Q: A strand glutamate sits among the lysines and arginines of this site, on an ArsR-type helix-turn-helix protein from Thermoprotei. The binder is a nanobody, numbered sequentially along its chain.

Target: MHFIDMLLKKPTTFRILKALLRNPEIEMTKYALKKQTGIEHIKSSLKTLVSLGLISEIRYGRASKYKVNLDDYRVKAIKDFFEKTSYLDG

Starting nanobody: QVQLQESGGGLVQAGGSLRLSCAASAASISSYDMGWYRQAPGKERAAAAAAIGYGGGAAADSVKGRFTISRDNAKNTVYLQMNSLKPEDTAVYYCAADDIRDDDLFYWGQGTQVTVSS

Structure prediction before any mutation:
Amino acid sequence: MHFIDMLLKKPTTFRILKALLRNPEIEMTKYALKKQTGIEHIKSSLKTLVSLGLISEIRYGRASKYKVNLDDYRVKAIKDFFEKTSYLDG
Amino acid sequence: QVQLQESGGGLVQAGGSLRLSCAASAASISSYDMGWYRQAPGKERAAAAAAIGYGGGAAADSVKGRFTISRDNAKNTVYLQMNSLKPEDTAVYYCAADDIRDDDLFYWGQGTQVTVSS
């Protein structure tokens, strides 16, 4: 299955990518992402994004932080699309 | 409490393959999102471990199609198949169980060392 179709099956993945791409150099906790995106059940979408390699997860003891992989060609394409469509501004 | 024991690590030449196993006891792996993490040597200030992936088959993208996660529910075991190994894959590899229903319940094993020589 194409990675775009995998994202479309879990559309909150786009909202997570939006949040991370607004501050791509910052690692964010699950709690911070839930607060910023308003997503109640974020865990499944985070795991999909990690497994696709679009975001990185670093575990520090009992908590993880997440960061978008700006070097990934798919992330670069998504970032460009979000910028050209003004999705990061909203 | 699920208990996890990794095995199958060791020394391997670049280009080689290894299969890591994660035997679970005291609980069924079906109650968890099973995943793999790795911690590279020498750089870590806070014992941070990077996620490789979760579930069956999905790890391939996080390591550019070289690694595959699978499971055998009958043996209560999760695997990490590692192909085309590179020196930068040298790390301690951890199997992890993330409770599907409880955001706070996360378990991982003691880890297994993988060393890839050039």

How does the nanobody meet that glutamate?

A: Binder Tyr37 and Tyr54 hydrogen-bond to it, target Glu57, while binder aspartates pair with target Lys30, Lys43 and Lys47 on nearby helices. All structures and effects here come from a prediction model and may not reflect real binding.

Q: The first step is Ala50His, in the binder's CDR2, where alanine only grazes target Glu57 and Ile58. Is it an improvement?

A: Yes, a predicted improvement, and it becomes the working design. The histidine rests against target Ile58, probably covering surface that a methyl group hardly reaches.

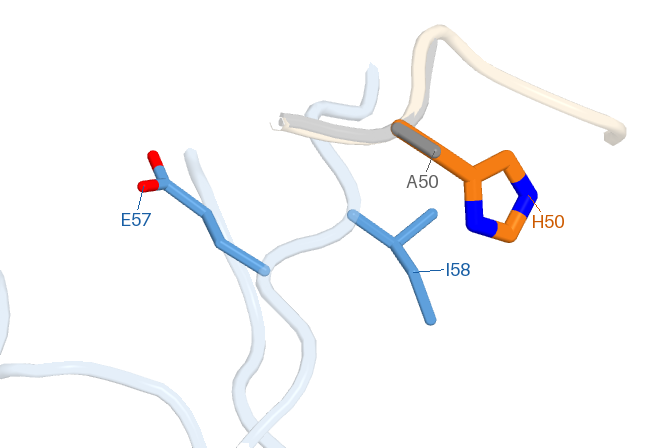
Ala50His beside target Glu57 and Ile58, with the old side chain gray, the new one orange and the target blue. Each close-up shows one of several predicted models, with close polar atoms joined by dashes; only those that persist from model to model count as bonds in the text.

Q: Binder Ala51 in CDR2 touches target Glu57 and bonds to it backbone to backbone; Phe106 in CDR3 lies against target Arg59. Where does Ala51Asn with Phe106Leu stand?

A: Far behind the working design, with no reliable complex predicted. Asparagine may crowd the backbone pairing, though either mutation could be responsible.

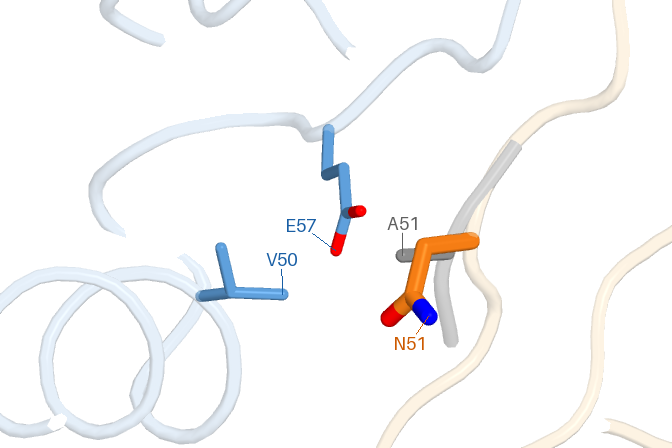
Ala51Asn near target Val50 and Glu57.

Q: Would Ala51Tyr with Phe106Trp, at those same contacts, be preferred?

A: No, the working design is expected to bind far better. The variant finds no convincing placement, perhaps because larger rings do not fit against the target's strand.

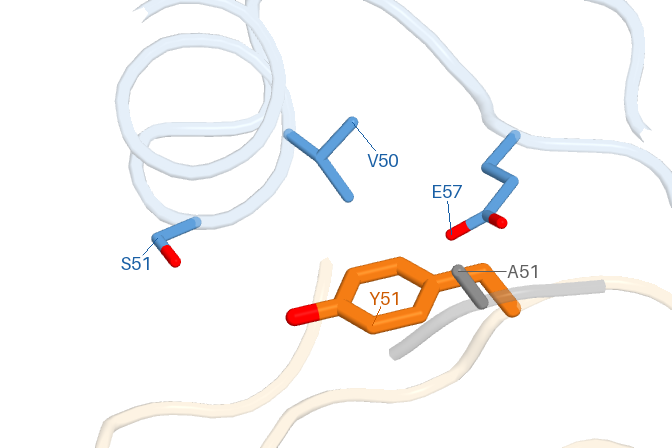
Ala51Tyr with target Val50, Ser51 and Glu57.

Q: Ala51Ile comes with Asp102Glu, in CDR3, where the aspartate's backbone bonds to target Lys43. What happens to the bound state?

A: It is predicted to be greatly destabilised, leaving no trustworthy structure. Each replacement for binder Ala51 is larger, suggesting limited room, but none is tested alone.

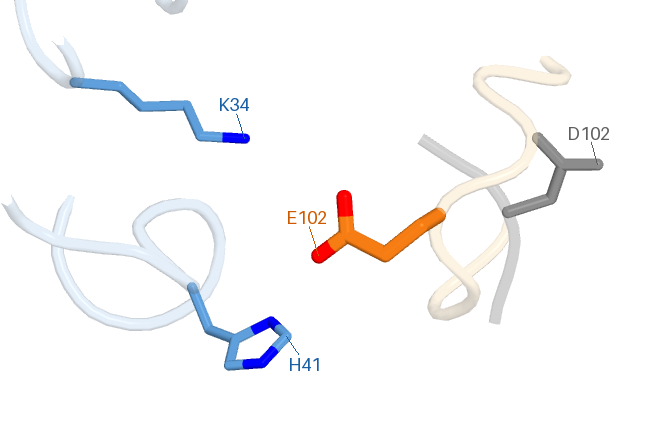
Asp102Glu overlaid on the earlier pose, near target Lys34 and His41.

Q: In CDR3, Asp98 forms salt bridges with target Lys43 and Lys47, while Asp103 pairs with Lys43 and bonds to Lys30 through its backbone. What is the consequence of Asp98Met with Asp103Glu?

A: Sharply reduced predicted binding, and an uncertain placement. Glutamate keeps its charge, but methionine cannot form salt bridges, a plausible cost between lysines.

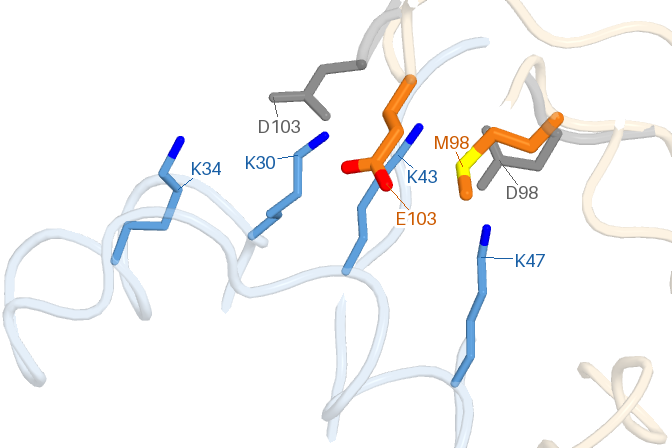
Asp98Met and Asp103Glu overlaid on the earlier pose, with target Lys30, Lys34, Lys43 and Lys47.

Q: Tyr54 in CDR2 leans on target Lys47 and Val50, hydrogen-bonds to Glu57 and makes a backbone bond to Ser51. Could Tyr54Phe, with Phe106Met beside target Arg59, weaken the interaction?

A: Yes, it likely weakens it severely; the model cannot settle on a complex. Phenylalanine lacks the hydroxyl that can donate to target Glu57, although the methionine may also contribute.

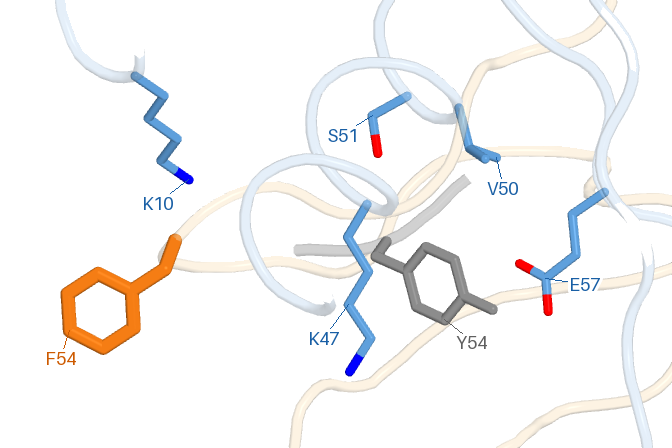
Tyr54Phe overlaid on the earlier pose, with target Lys47, Val50, Ser51 and Glu57.

Q: Is Tyr54Trp at that spot an improvement when paired with Ile52Arg, at a CDR2 position without lasting target contact?

A: No, it is predicted to be a large setback, with no dependable pose. Arginine brings positive charge toward a lysine-rich surface, which may hurt, but this pair cannot separate the effects.

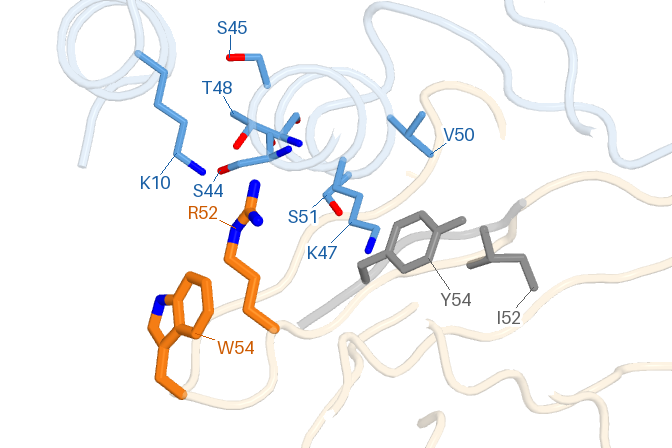
Ile52Arg and Tyr54Trp overlaid on the earlier pose, near target Lys47, Thr48, Val50 and Ser51.

Q: Where does Tyr54Asp alone stand, replacing the ring between target Lys47, Val50 and Glu57?

A: Far behind in the prediction, without a credible complex. Aspartate probably gives up the ring's packing and faces the like charge of target Glu57, so acids do not suit every part of this basic site.

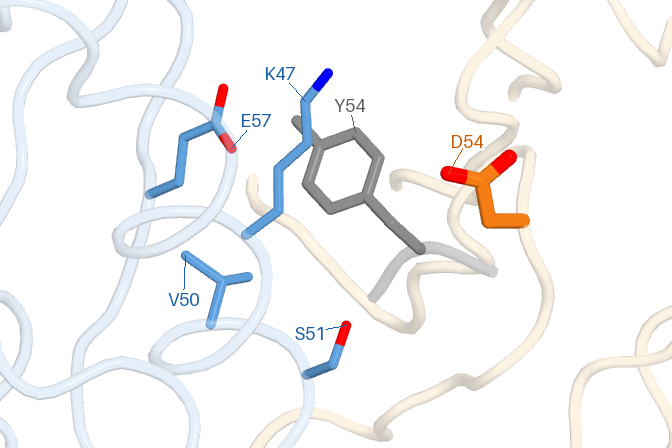
Tyr54Asp overlaid on the earlier pose, with target Lys47, Val50, Ser51 and Glu57.

Q: Would Tyr54Trp be preferred alongside Asp103Asn, which neutralises a partner of target Lys43?

A: Yes, it is predicted to bind far better, and both mutations enter the working design. Tryptophan keeps tyrosine's contacts, including the bond to target Glu57, while Asn103 has just a backbone bond to Lys43. Elsewhere, binder Asp61 gains a salt bridge with target Arg74, Asp102 another with Lys34, and Arg101 a backbone bond to Lys43.

A broader ring and a resettled CDR3 may both help. The result also casts suspicion on Ile52Arg in the earlier tryptophan pair.

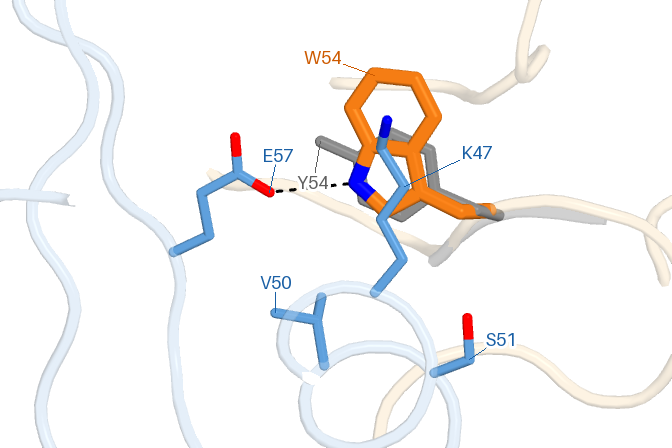
Tyr54Trp with target Lys47, Val50, Ser51 and Glu57.

Q: Asp99 in CDR3 makes a backbone bond to target Lys43, and Phe106 still lies against Arg59. How do Asp99Ser and Phe106Gln affect the bound state?

A: It is predicted to be stabilised, and both are carried forward. Serine keeps the backbone bond, and glutamine adds a hydrogen bond to target Arg59 while staying against it. Binder Asp102 and Asn103 now engage target Lys30, though Asp98 sits less snugly against Lys43. An amide suits arginine, but the credit belongs to the pair.

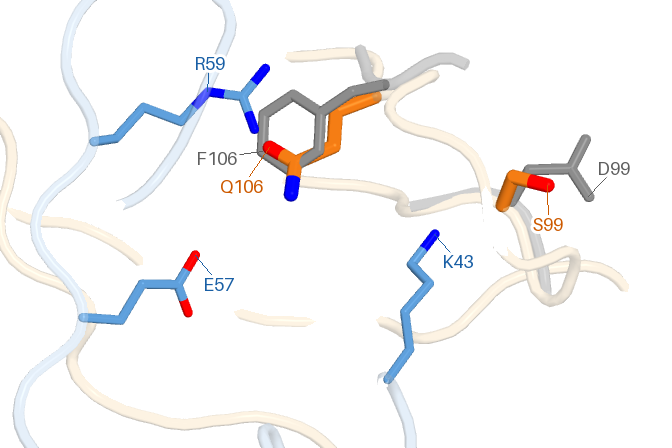
Asp99Ser and Phe106Gln with target Lys43, Glu57 and Arg59.

Q: Asp33 in CDR1 forms a salt bridge with target Lys47, and Asn103 has backbone bonds to Lys30 and Lys43. What follows from Asp33His with Asn103Gln?

A: Reduced predicted binding. Histidine touches target Ser44 and Lys47 without the salt bridge, and glutamine bonds only to Lys43. Binder Asp98 regains packing with target Lys43, but Arg101 loses its bond there and Asp61 leaves Leu52. The lost charge pair is one likely cost.

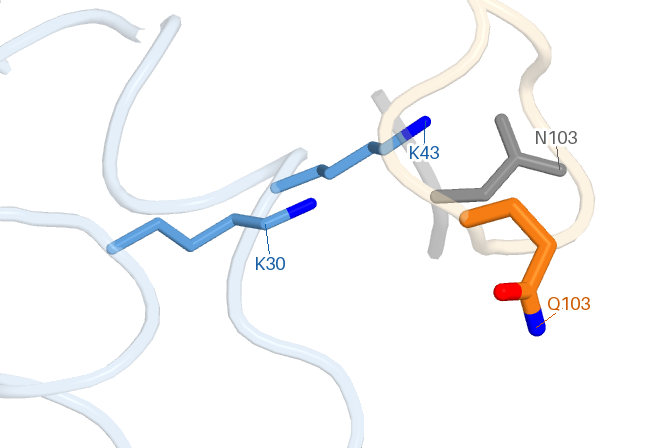
Asn103Gln beside target Lys30 and Lys43.

Q: Binder Ala59 in CDR2 just brushes target Ser51, and Asp98 bridges Lys43 and Lys47. Could Ala59His with Asp98Trp weaken the interaction?

A: Yes, it is expected to weaken it greatly, and no pose is convincing. As with methionine, removing the charge at binder position 98 is a suspect, and added bulk may compound it.

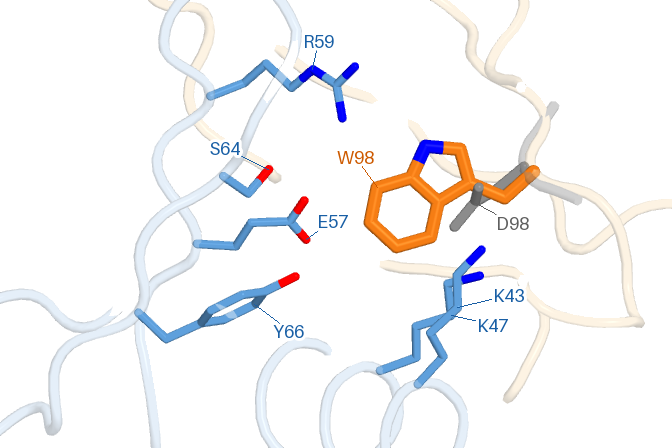
Asp98Trp overlaid on the earlier pose, with target Lys43, Lys47, Glu57 and Arg59.

Q: Asp33Thr changes a partner of target Lys47, and Gln106Asn shortens the amide bonded to Arg59. Is that an improvement?

A: No, a large predicted decline. Both residues still touch their partners, but the salt bridge and hydrogen bond vanish, presumably for lack of charge and reach. Binder Asp61 also loses target Ser51 and Leu52, and Asp102 its salt bridge with Lys30.

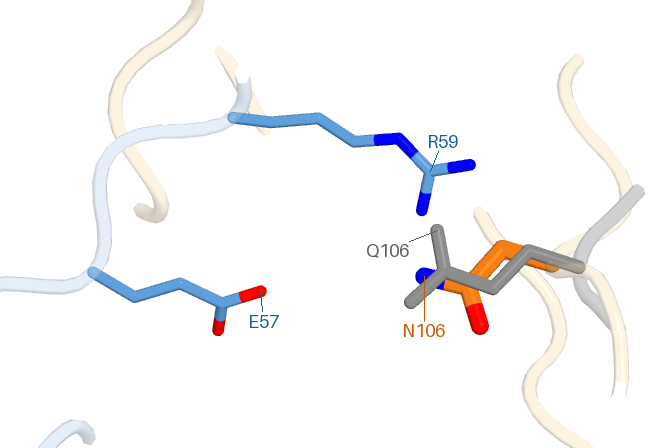
Gln106Asn beside target Glu57 and Arg59.

Q: Binder His50 rests on target Ile58, and Gln106 bonds to Arg59. Where does His50Phe with Gln106Glu stand?

A: Far behind, with no secure placement predicted. Glutamate might seem a match for arginine, but nearby target Glu57 could repel it. Phenylalanine may equally be a poor substitute for histidine.

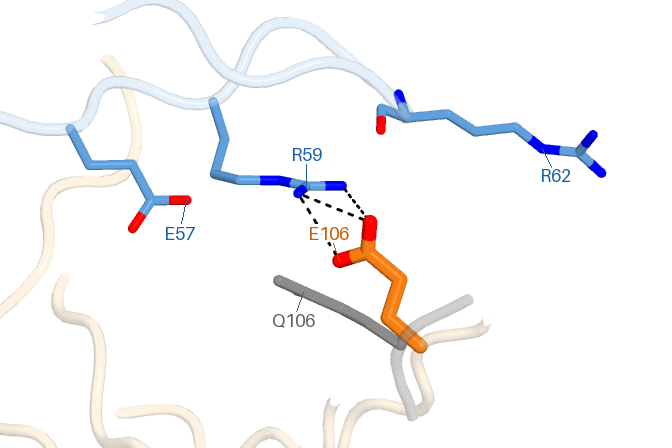
Gln106Glu with target Glu57, Arg59 and Arg62.

Q: Binder Trp54 covers target Lys47 and Val50 and bonds to Ser51 and Glu57. Would Trp54Phe be preferred?

A: No, the working design is predicted to bind far better. Phenylalanine keeps the packing and the backbone bond to target Ser51 but loses the bond to Glu57. This lone mutation suggests that the ring needs a hydrogen-bond donor, which tyrosine and tryptophan both supply.

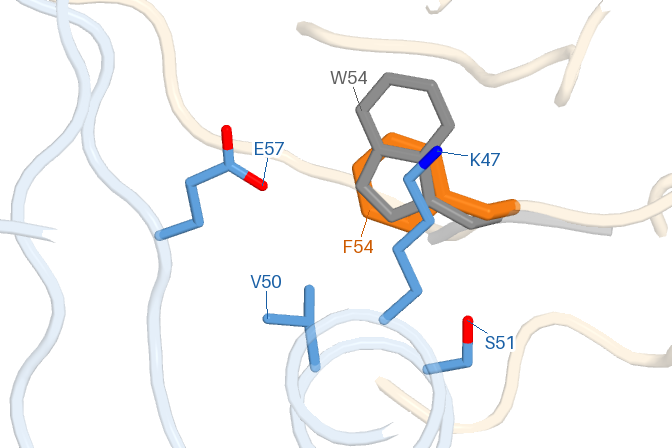
Trp54Phe with target Lys47, Val50, Ser51 and Glu57.

Q: Binder Ile52 now skims target Val50, while Asp98 pairs with Lys43 and Lys47. What do Ile52Val and Asp98Ile do to the bound state?

A: It is strongly destabilised in the model, with no reliable pose. Valine is a modest change, so the lost charge seems the likelier cause, though it is not isolated.

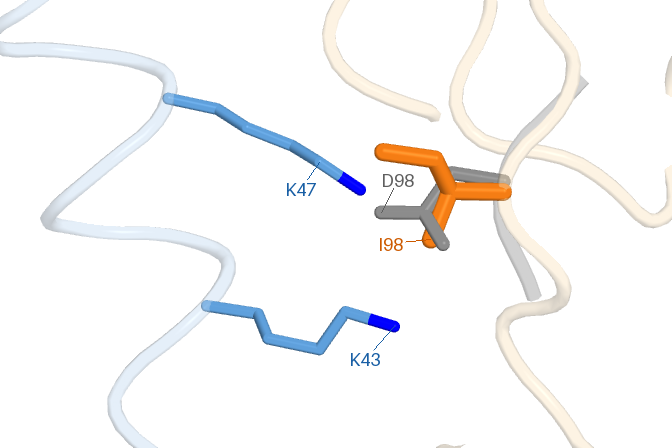
Asp98Ile overlaid on the earlier pose, beside target Lys43 and Lys47.

Q: In CDR3, Arg101 bonds through its backbone to target Lys43, and Asn103 to Lys30 and Lys43. What is the consequence of Arg101Leu with Asn103Ser?

A: Reduced binding is expected. Both keep their bonds to target Lys43, but serine loses Lys30, and binder Asp61 parts from Leu52 and Arg74. The local contacts do not explain that distant loss.

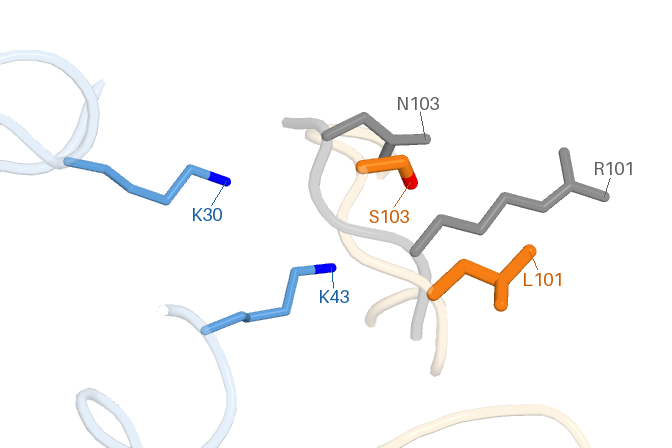
Arg101Leu and Asn103Ser with target Lys30 and Lys43.

Q: Could Trp54Ile with Gln106Asp, replacing the residues bonded to target Glu57 and Arg59 respectively, weaken the interaction?

A: Yes, it likely weakens it a great deal, and the placement becomes uncertain. Isoleucine has neither ring nor side-chain donor, while aspartate is short and may bring its charge near target Glu57.

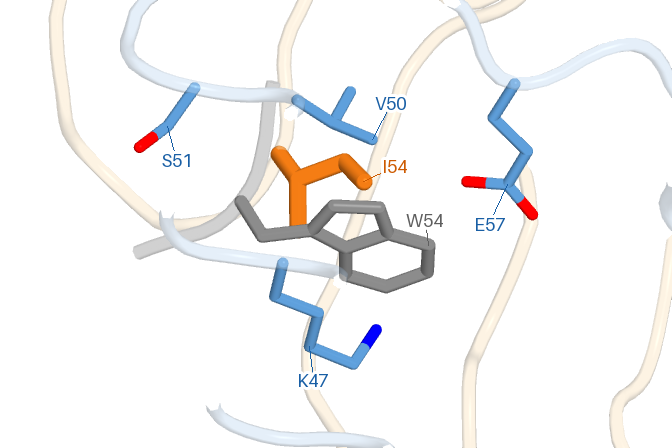
Trp54Ile with target Lys47, Val50, Ser51 and Glu57.

Q: In CDR3, Asp102 forms salt bridges with target Lys30 and Lys34, and Asp104 with Lys30. Is Asp102Asn with Asp104Leu an improvement?

A: No, it is predicted to be much worse. The nanobody shifts: asparagine only grazes target Lys43, leucine makes no lasting contact, and binder Asp61 loses Ser51, Leu52 and Arg74. The aspartates probably help anchor the loop.

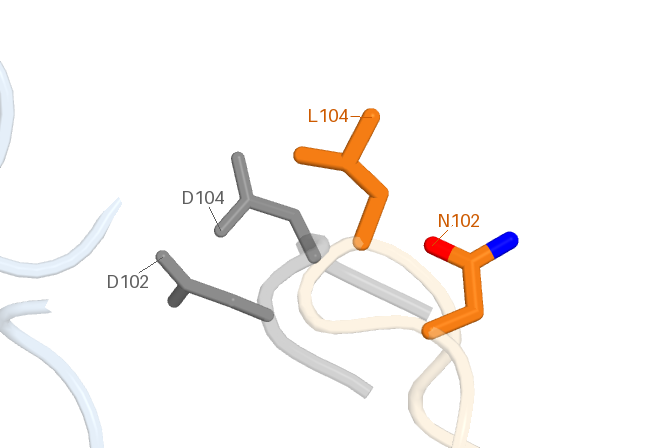
Asp102Asn and Asp104Leu, with the old binder overlaid on the new pose and no target residue close enough to draw.

Q: Which design comes out best overall?

A: The one carrying Ala50His, Tyr54Trp, Asp99Ser, Asp103Asn and Phe106Gln. It is predicted to bind far better than the start, with a confidently modelled interface.

Its sequence: QVQLQESGGGLVQAGGSLRLSCAASAASISSYDMGWYRQAPGKERAAAAHAIGWGGGAAADSVKGRFTISRDNAKNTVYLQMNSLKPEDTAVYYCAADSIRDNDLQYWGQGTQVTVSS

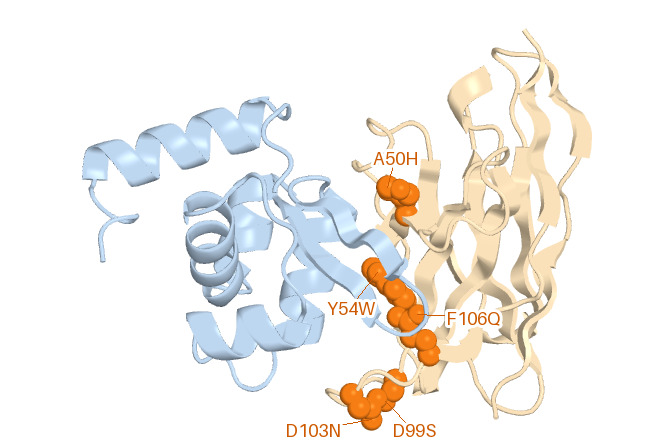
The final complex, target pale blue and binder pale orange, with side chains that differ from the start as orange spheres.

Q: What does this target want from a binder?

A: The predictions most clearly favor an aromatic hydrogen-bond donor at binder position 54, lying over target Lys47 and Val50 and reaching Glu57. Along the target's strand, they favor histidine at binder position 50 against Ile58 and, on evidence from paired mutations, a small residue at 51 and glutamine at 106 for Arg59. Framework Tyr37, Ala48, Ala49 and Trp108 also line that strand, and Asp61 reaches target Arg74, but these are untested.

For the target's lysines, the predictions favor binder aspartates at 33, 98, 102 and 104, again judging from pairs. Positions 99 and 103, which bond through their backbones in the best design, can be neutral and polar. The predictions argue against removing those anchoring charges, enlarging position 51, putting arginine at 52, placing acids at 54 or 106, or leaving position 54 without a donor for target Glu57.